# Substitutions in an antibody Fv designed against a Nostoc pentapeptide repeat protein

The target was a pentapeptide repeat-containing protein from an unclassified Nostoc.

Target sequence: MDRVNRDELIRRCAAGERNFAGFKLDGDLSGIDLSGADLTGNDMEEFYLASAILKRVNLVNAKLFEACLDGTDLTKADLIGADLRRARLDVANLTNADLRGARFHNTRFHKANLIGANLSGTNLGGCDF

Starting Fv, with heavy chain (HC) and light chain (LC) each numbered sequentially: VH: QVQLQESGPGLVAPSQSLSITCTVSGFSLTSYDVNWVRQPPGKGLEWLGMIESDGDTYYNSALKSRLSISKDNSKSQVFLKMNSLHTDDTARYYCARSRLGPLDYWGQGTTVTVSS VL: DIVLTQSPASLSASVGETVTITCRASGNIGRYLAWYQQKQGKSPQLLVYYSKILADGVPSRFSGSGSGTQYSLKINSLQPDDFGSYYCQHTYDDPYTFGGGTKLEIK

Computed backbone of the complex, before any changes:
């Protein structure tokens, strides 16, 4: 399994790489711009993604259990089937994000923007808005 | 370069009000939160409250009835007001910046003594 | 309100020793726990946030750990500049309370 540290991830993404599915990433991705990246199925449990810019990112089936996504920009992100249980997304921008089939339990969304987000097939029980 | 600086009255009589100004530079009050923390002489840190970038305020539960935090974004100033002072309110008062939690930059603090 | 209990309240150690300071939360705060260092007569400075992430410029001999309700700050190979007071703070829900502090003194 290939590992990519934070600095290398920034460099490779700035050079135009977008496919990081199957890589093992560092647990601190705060403030990073990964817009348009493919992170399908990545294991990011307990990751610190605060203020990351993740516009149009592919997070299909990503493992985000207990991750901190506070202040992230997830505009038009694909989160189909993502595991967001116990994640925090306070003040995140989820405008037009696709959350179909995502898992929520004790997920926190204080002041998050969900305008246009697709929540079909989700259970929002135990979520805090 | 991020800086925060507190300016307060120094000496205040009991039952009067305390007003402290935090002047910030190197960041916008529309992008960051500002917290107030105090420290009595020889004692630990006590969180007093904060004002978020959007203007929402949160207060220490025990002091909430006596505290008010406000700001002027255009002047880069945050204000702490505390009513009905007691001698136990004698402390060094700090303002500190946060974004989504940790207090990453602190002012030098200003000492307020409440004495008759 | 979440109460943070630090231990020990004070600790004496020699330069070169390794010390561990603990913080216990009265409720589950996940990894939303920060550590601050305050040297005598100075303002506090952020050392660790999100339980384990070192703030910029903090030497790697500092490390944080824990999740849920139990947290530790470990300082390897103490230097003279490390003596002072240490505070934990949670940022899970308001009020964002501090622990009572640990004073680290030179032996």
């Amino acid at each position: 399994m290939d590992r990519v540290n934070r600095d290398e991830l920034i460099r490779r993404c700035a050079a135009g790489e977008r496919n990081f599915a199957g890589f093992k990433l560092d647990g601190d991705l705060s403030g990073i711009d990964l817009s348009g990246a493919d992170l399908t199925g990545n294991d990011m449990e307990e990751f610190y993604l605060a203020s990351a810019i993740l516009k149009r990112v592919n997070l299909v089936n990503a493992k985000l259990f207990e991750a901190c996504l506070d202040g992230t920009d997830l505009t038009k992100a694909d989160l189909i089937g993502a595991d967001l249980r116990r994640a925090r997304l306070d003040v995140a921008n989820l405008t037009n994000a696709d959350l179909r089939g995502a898992r929520f339990h004790n997920t926190r969304f204080h002041k998050a923007n969900l305008i246009g987000a697709n929540l079909s097939g989700t259970n929002l029980g135990g979520c805090d808005f | 370069q991020v800086q925060l600086q507190e300016s307060g009255p120094g000496l205040v009589a009991p039952s009067q009000s305390l007003s402290i100004t935090c002047t910030v530079s190197g960041f916008s009050l529309t992008s960051y939160d500002v917290n107030w923390v105090r420290q009595p002489p020889g004692k630990g840190l006590e969180w007093l409250g904060m004002i978020e970038s959007d203007g929402d305020t949160y207060y220490n539960s025990a002091l909430k009835s006596r505290l008010s935090i406000s700001k002027d974004n255009s002047k880069s100033q945050v204000f702490l007001k505390m009513n009905s002072l007691h001698t136990d309110d004698t402390a060094r008062y700090y303002c500190a910046r946060s974004r989504l939690g940790p207090l990453d930059y602190w002012g030098q603090g200003t000492t307020v003594t409440v004495s008759s | 309100d979440i109460v943070l209990t630090q231990s020990p309240a004070s600790l004496s150690a020699s330069v070169g020793e390794t010390v561990t300071i603990t913080c216990r939360a009265s409720g589950n705060i996940g990894r939303y726990l920060a550590w601050y260092q305050q040297k005598q007569g100075k303002s506090p400075q952020l050392l660790v946030y999100y339980s384990k992430i070192l703030a910029d410029g903090v030497p790697s001999r500092f490390s944080g750990s824990g999740s849920g309700t139990q947290y530790s700050l470990k300082i390897n190979s103490l230097q003279p500049d490390d003596f002072g007071s240490y505070y934990c703070q949670h940022t899970y829900d308001d009020p964002y309370t501090f622990g009572g502090g640990t004073k680290l003194e030179i032996k």

All structures and binding effects described here were predicted by computation, and none is an experimental finding.

## Round 1: LC Ile53Val

Predicted affinity for the target after LC Ile53Val was greatly reduced relative to the starting design, which served as the reference. In CDR-L2, Ile53 had rested against target Asp28 and Tyr48, whereas the variant could not be placed reliably on the target. Valine is one carbon smaller and may have covered the tyrosine ring less well.

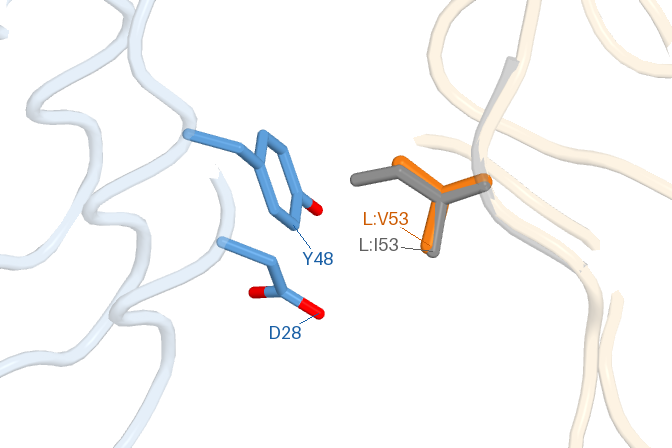
LC Ile53Val, overlaid on the reference pose near target Asp28 and Tyr48, with the old side chain gray, the new one orange and target residues blue. In every panel, a dashed line is a polar contact in that particular model; some don't hold up in repeat predictions, and the text doesn't count them.

## Round 2: LC Ile53Val + LC Asp93Thr

There was reason to expect that LC Ile53Val + LC Asp93Thr made binding much weaker. Besides shortening the side chain next to target Asp28 and Tyr48, the pair removed the CDR-L3 carboxylate that had formed a salt bridge with target Arg108. No dependable pose emerged. Since Ile53Val had fared similarly alone, the effect of Asp93Thr remained unknown, and neither was kept.

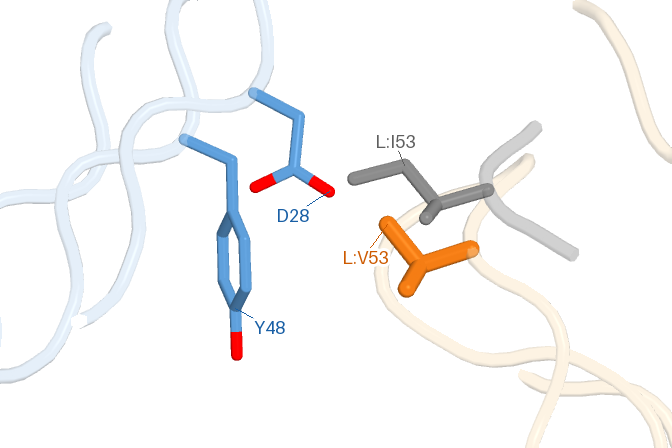
LC Ile53Val beside target Asp28 and Tyr48.

## Round 3: LC Tyr49Ile

Under the LC Tyr49Ile variant, interaction with the target was predicted to be favoured. This framework position lay against target Tyr48 both before and after, so its contacts did not explain the gain. A compact aliphatic group may simply have fitted the target ring better than another tyrosine. The variant became the reference.

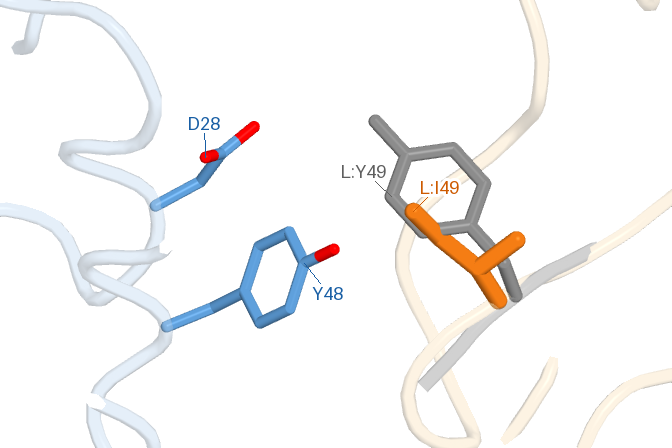
LC Tyr49Ile near target Asp28 and Tyr48.

## Round 4: LC Tyr32Ser

For LC Tyr32Ser, the direction of predicted binding was downward. The CDR-L1 tyrosine had leaned on target Cys68 and Arg88, while serine only grazed Arg88, and the backbone hydrogen bond from LC Thr91 to that arginine disappeared. HC Arg99 gained a hydrogen bond to target Ser51 and HC Leu100 reached target Ala50, but these apparently did not make up for the missing ring. The reference kept Tyr32.

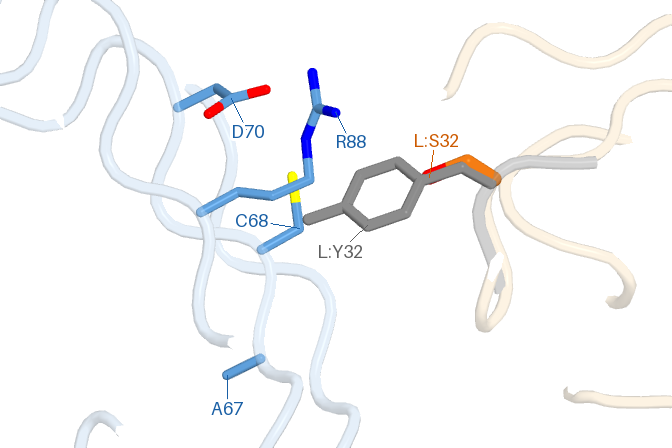
LC Tyr32Ser with target Ala67, Cys68, Asp70 and Arg88.

## Round 5: HC Leu103Met

With HC Leu103Met, the complex was expected to form about as readily as with the reference. Neither side chain at this CDR-H3 position made persistent contact with the target, consistent with a conservative exchange outside the interface. The substitution was not retained.

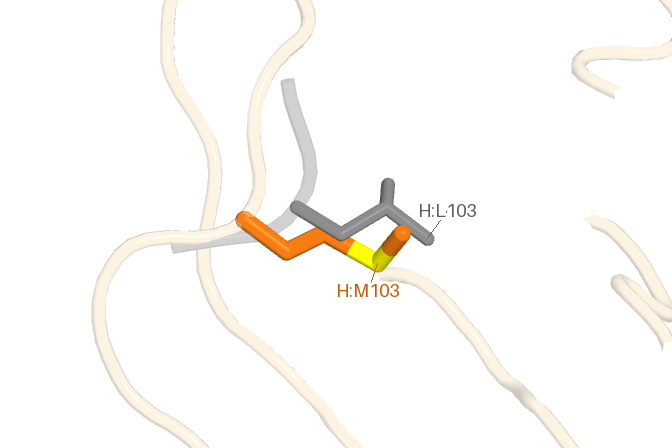
HC Leu103Met, with no target residue near enough to be drawn.

## Round 6: HC Leu100Tyr + LC Tyr50Met

The computed binding outlook for HC Leu100Tyr + LC Tyr50Met was likely neutral. In CDR-H3, Leu100 had touched only target Asp70. Tyrosine kept that contact, extended to target Ala50 and Gly71, and hydrogen-bonded to Ser51 and, through its backbone, to Arg88. HC Asp54 also settled against target Lys111.

In CDR-L2, Tyr50 had hydrogen-bonded to the target backbone at Glu46, Phe47 and Glu66 while nestling among Glu46, Phe47, Tyr48 and Cys68. Methionine preserved only the Tyr48 contact. Gains on one chain may have offset losses on the other, although neither substitution was tested alone. The reference stood.

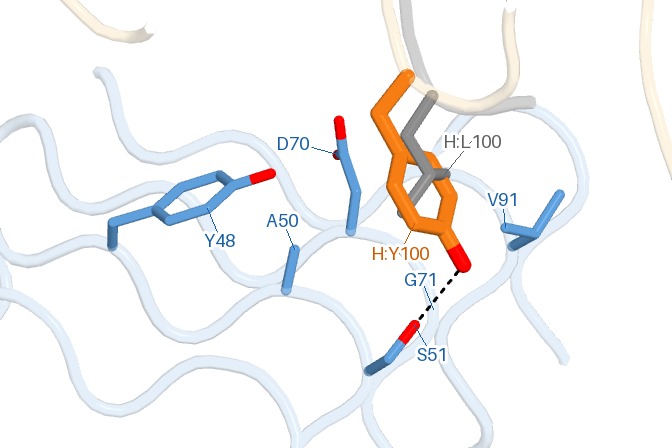
HC Leu100Tyr among target Tyr48, Ala50, Ser51, Asp70, Gly71 and Val91.

## Round 7: LC Tyr92Thr

Modelled affinity after LC Tyr92Thr was reduced. The backbone of Tyr92, in CDR-L3, had formed hydrogen bonds with target Arg88 and Arg108, but threonine made only marginal contact with either. As these were main-chain bonds, the β-branched replacement probably acted by shifting the loop. It was not carried forward.

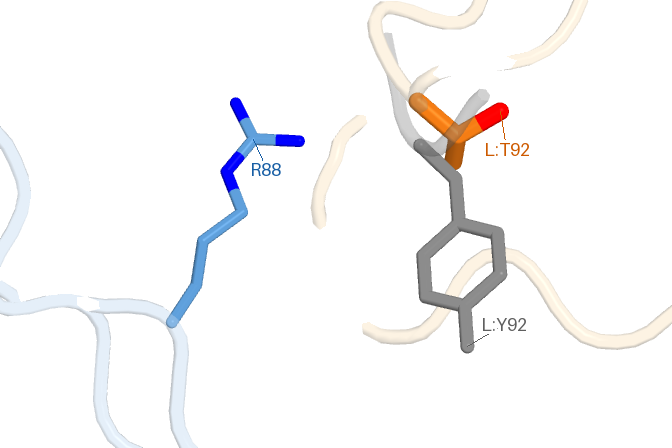
LC Tyr92Thr beside target Arg88.

## Round 8: LC Tyr50Pro

LC Tyr50Pro was expected to make binding much weaker. No credible complex was obtained. Proline lacks the hydroxyl and aromatic ring with which Tyr50 had engaged the target loops around Phe47 and Glu66. Methionine had lacked them too, so the steeper fall here could reflect distortion of CDR-L2 by proline, the absence of a compensating HC Tyr100, or both. The reference was unchanged.

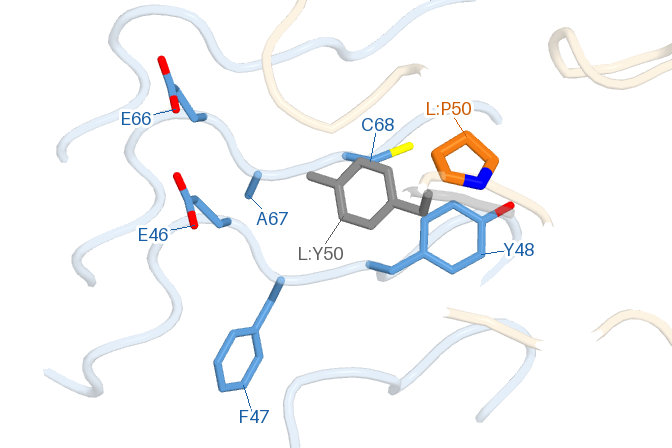
LC Tyr50Pro with target Glu46, Phe47, Tyr48, Glu66, Ala67 and Cys68.

## Round 9: HC Glu52Asn

Under HC Glu52Asn, interaction with the target was predicted to be disfavoured. Glu52, in CDR-H2, had formed a salt bridge with target Lys111, which the shorter, neutral asparagine scarcely reached. Charge, length or both appeared to matter, and glutamate was retained.

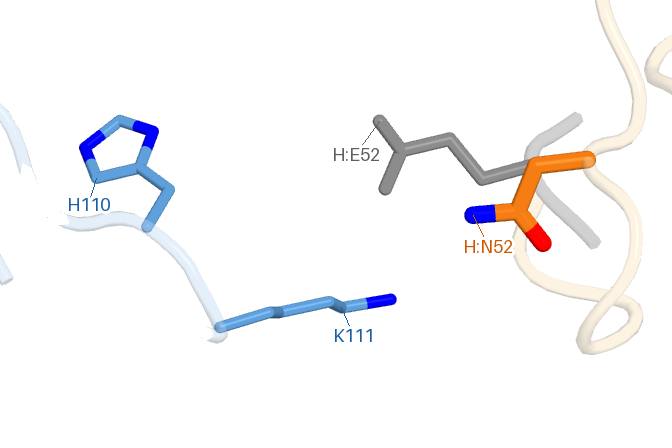
HC Glu52Asn near target His110 and Lys111.

## Round 10: HC Leu100Asn

HC Leu100Asn moved predicted binding downward. Asparagine maintained leucine's contact with target Asp70 and added a hydrogen bond to target Ser51, so the contacts did not account for the decline. The position may prefer a larger, less polar side chain, which would also fit the tolerance of tyrosine in round 6. Leucine stayed in the reference.

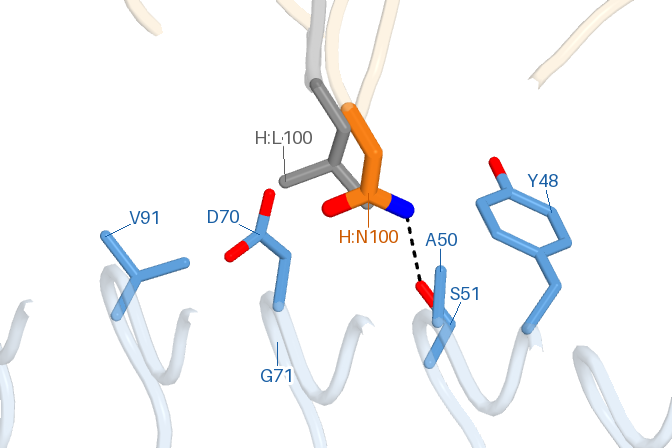
HC Leu100Asn among target Tyr48, Ala50, Ser51, Asp70, Gly71 and Val91.

## Round 11: LC Arg31His + LC Thr91Asp

When the binder underwent LC Arg31His + LC Thr91Asp, its complex was predicted to form more readily. In CDR-L1, Arg31 had lain along target Glu46 and hydrogen-bonded to its backbone. Histidine stayed against Glu46, with the bond now apparently directed to the side chain. LC Asp91 preserved threonine's backbone hydrogen bond to target Arg88, and HC Arg99 gained a hydrogen bond to target Ser51. This round alone could not apportion the benefit, and both substitutions entered the reference.

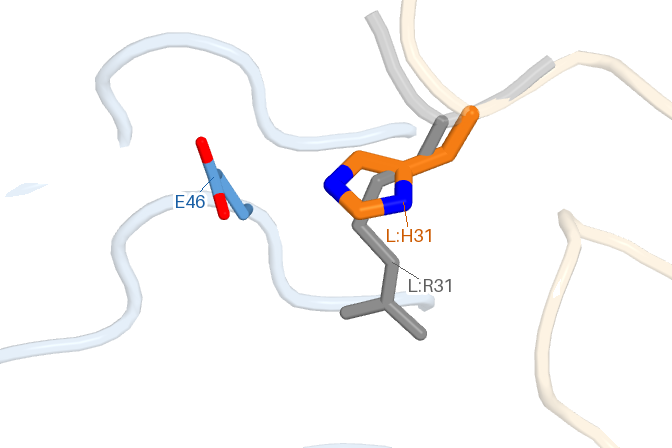
LC Arg31His beside target Glu46.

## Round 12: HC Asp54Lys + LC Ile49Thr

The modelled binding outlook for HC Asp54Lys + LC Ile49Thr was strongly negative. HC Asp54 had paired with target Lys111 in a salt bridge, and LC Ile49 had abutted target Tyr48. The variant had no well-defined binding mode. Repulsion between the lysines and loss of nonpolar surface at LC position 49 were both plausible causes, but they could not be separated. The pair was discarded.

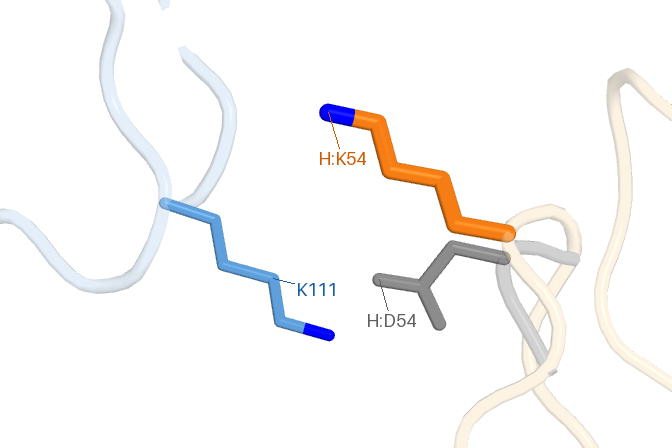
HC Asp54Lys near target Lys111.

## Round 13: HC Ser53Pro + LC Asp91Thr

Predicted affinity after HC Ser53Pro + LC Asp91Thr was essentially unchanged. HC position 53 made no lasting target contact as either serine or proline, despite lying between acidic residues that did. LC position 91 kept its backbone hydrogen bond to target Arg88 on returning to threonine. The reference was not replaced.

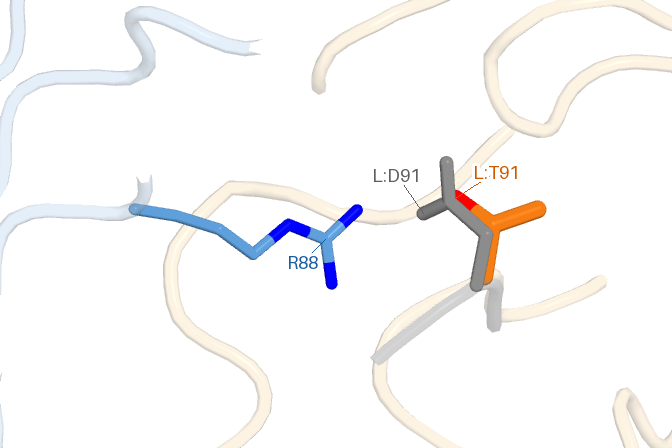
LC Asp91Thr beside target Arg88.

## Round 14: HC Asp56Lys + LC Tyr32Asp

There was reason to expect far weaker binding from HC Asp56Lys + LC Tyr32Asp. The former reversed a charge that had formed a salt bridge with target Lys111, and the latter removed the ring adjoining target Cys68 and Arg88. The variant could not be positioned with confidence. Either change could have been responsible, and neither was adopted.

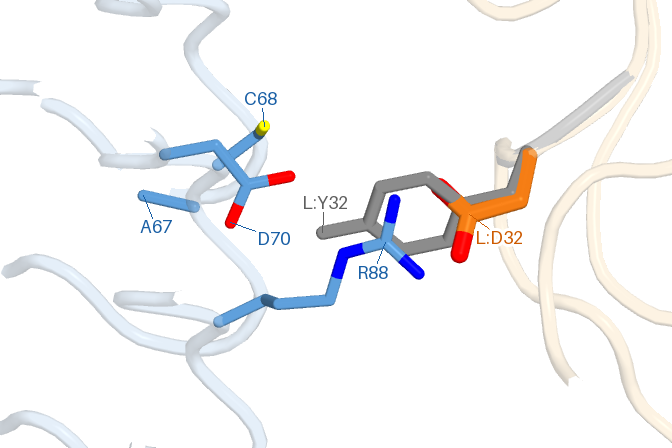
LC Tyr32Asp, overlaid on the reference pose, with target Ala67, Cys68, Asp70 and Arg88.

## Round 15: LC Asp91Thr

Under LC Asp91Thr alone, interaction with the target was predicted to be largely unaffected. The hydrogen bond to target Arg88 came from the backbone and survived the exchange. The charge at this position therefore seemed dispensable, pointing to LC Arg31His as the likelier source of the gain in round 11. The reference retained Asp91.

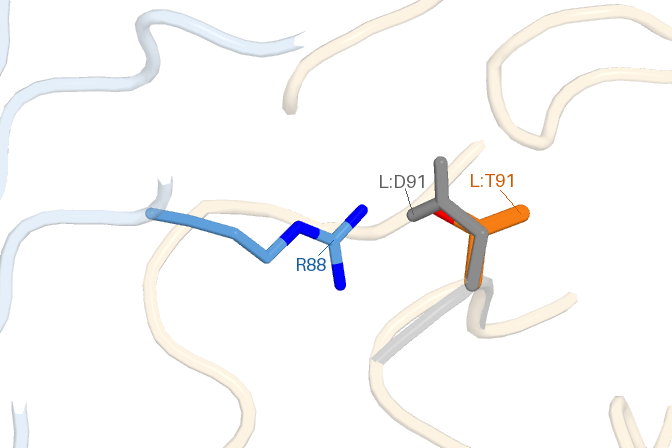
LC Asp91Thr with target Arg88.

## Final design: LC Arg31His + LC Tyr49Ile + LC Thr91Asp

The best design was the reference established in round 11, which was predicted to bind far better than the starting Fv. Its interface was modelled with moderate confidence.

Final sequence: VH: QVQLQESGPGLVAPSQSLSITCTVSGFSLTSYDVNWVRQPPGKGLEWLGMIESDGDTYYNSALKSRLSISKDNSKSQVFLKMNSLHTDDTARYYCARSRLGPLDYWGQGTTVTVSS VL: DIVLTQSPASLSASVGETVTITCRASGNIGHYLAWYQQKQGKSPQLLVIYSKILADGVPSRFSGSGSGTQYSLKINSLQPDDFGSYYCQHDYDDPYTFGGGTKLEIK

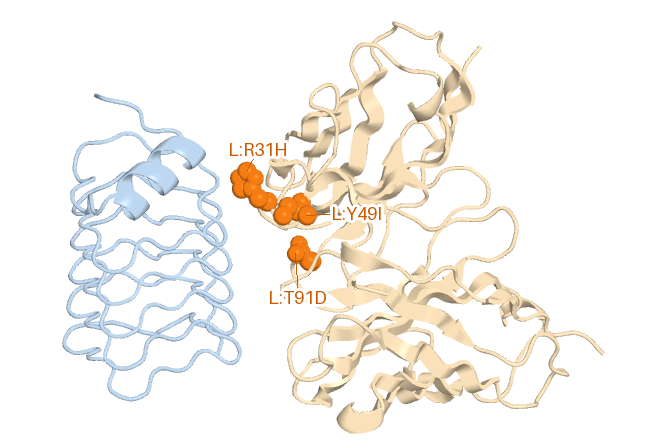
The final complex, with the target pale blue, the binder pale orange and side chains that differ from the start as orange spheres.

The predictions favoured acidic side chains at HC positions 52, 54 and 56 around target Lys111. Against target Tyr48 they favoured isoleucine at LC positions 49 and 53, with LC Tyr50 bonding to the neighbouring target backbone and, probably, histidine at LC position 31 facing target Glu46. Target Arg88 was best served by the ring of LC Tyr32 and the backbone of LC positions 91 and 92, with aspartate or threonine at 91 and tyrosine at 92, which also engaged target Arg108. In CDR-H3, Arg99 bonded to target Ser51, and a bulky residue such as Leu100 suited the surface at target Asp70.

The predictions argued against valine at LC position 53, proline at LC position 50, small polar replacements for LC Tyr32 or Tyr92, and asparagine at HC positions 52 or 100. Lysines facing target Lys111 also appeared best avoided, although they were tested only alongside other substitutions.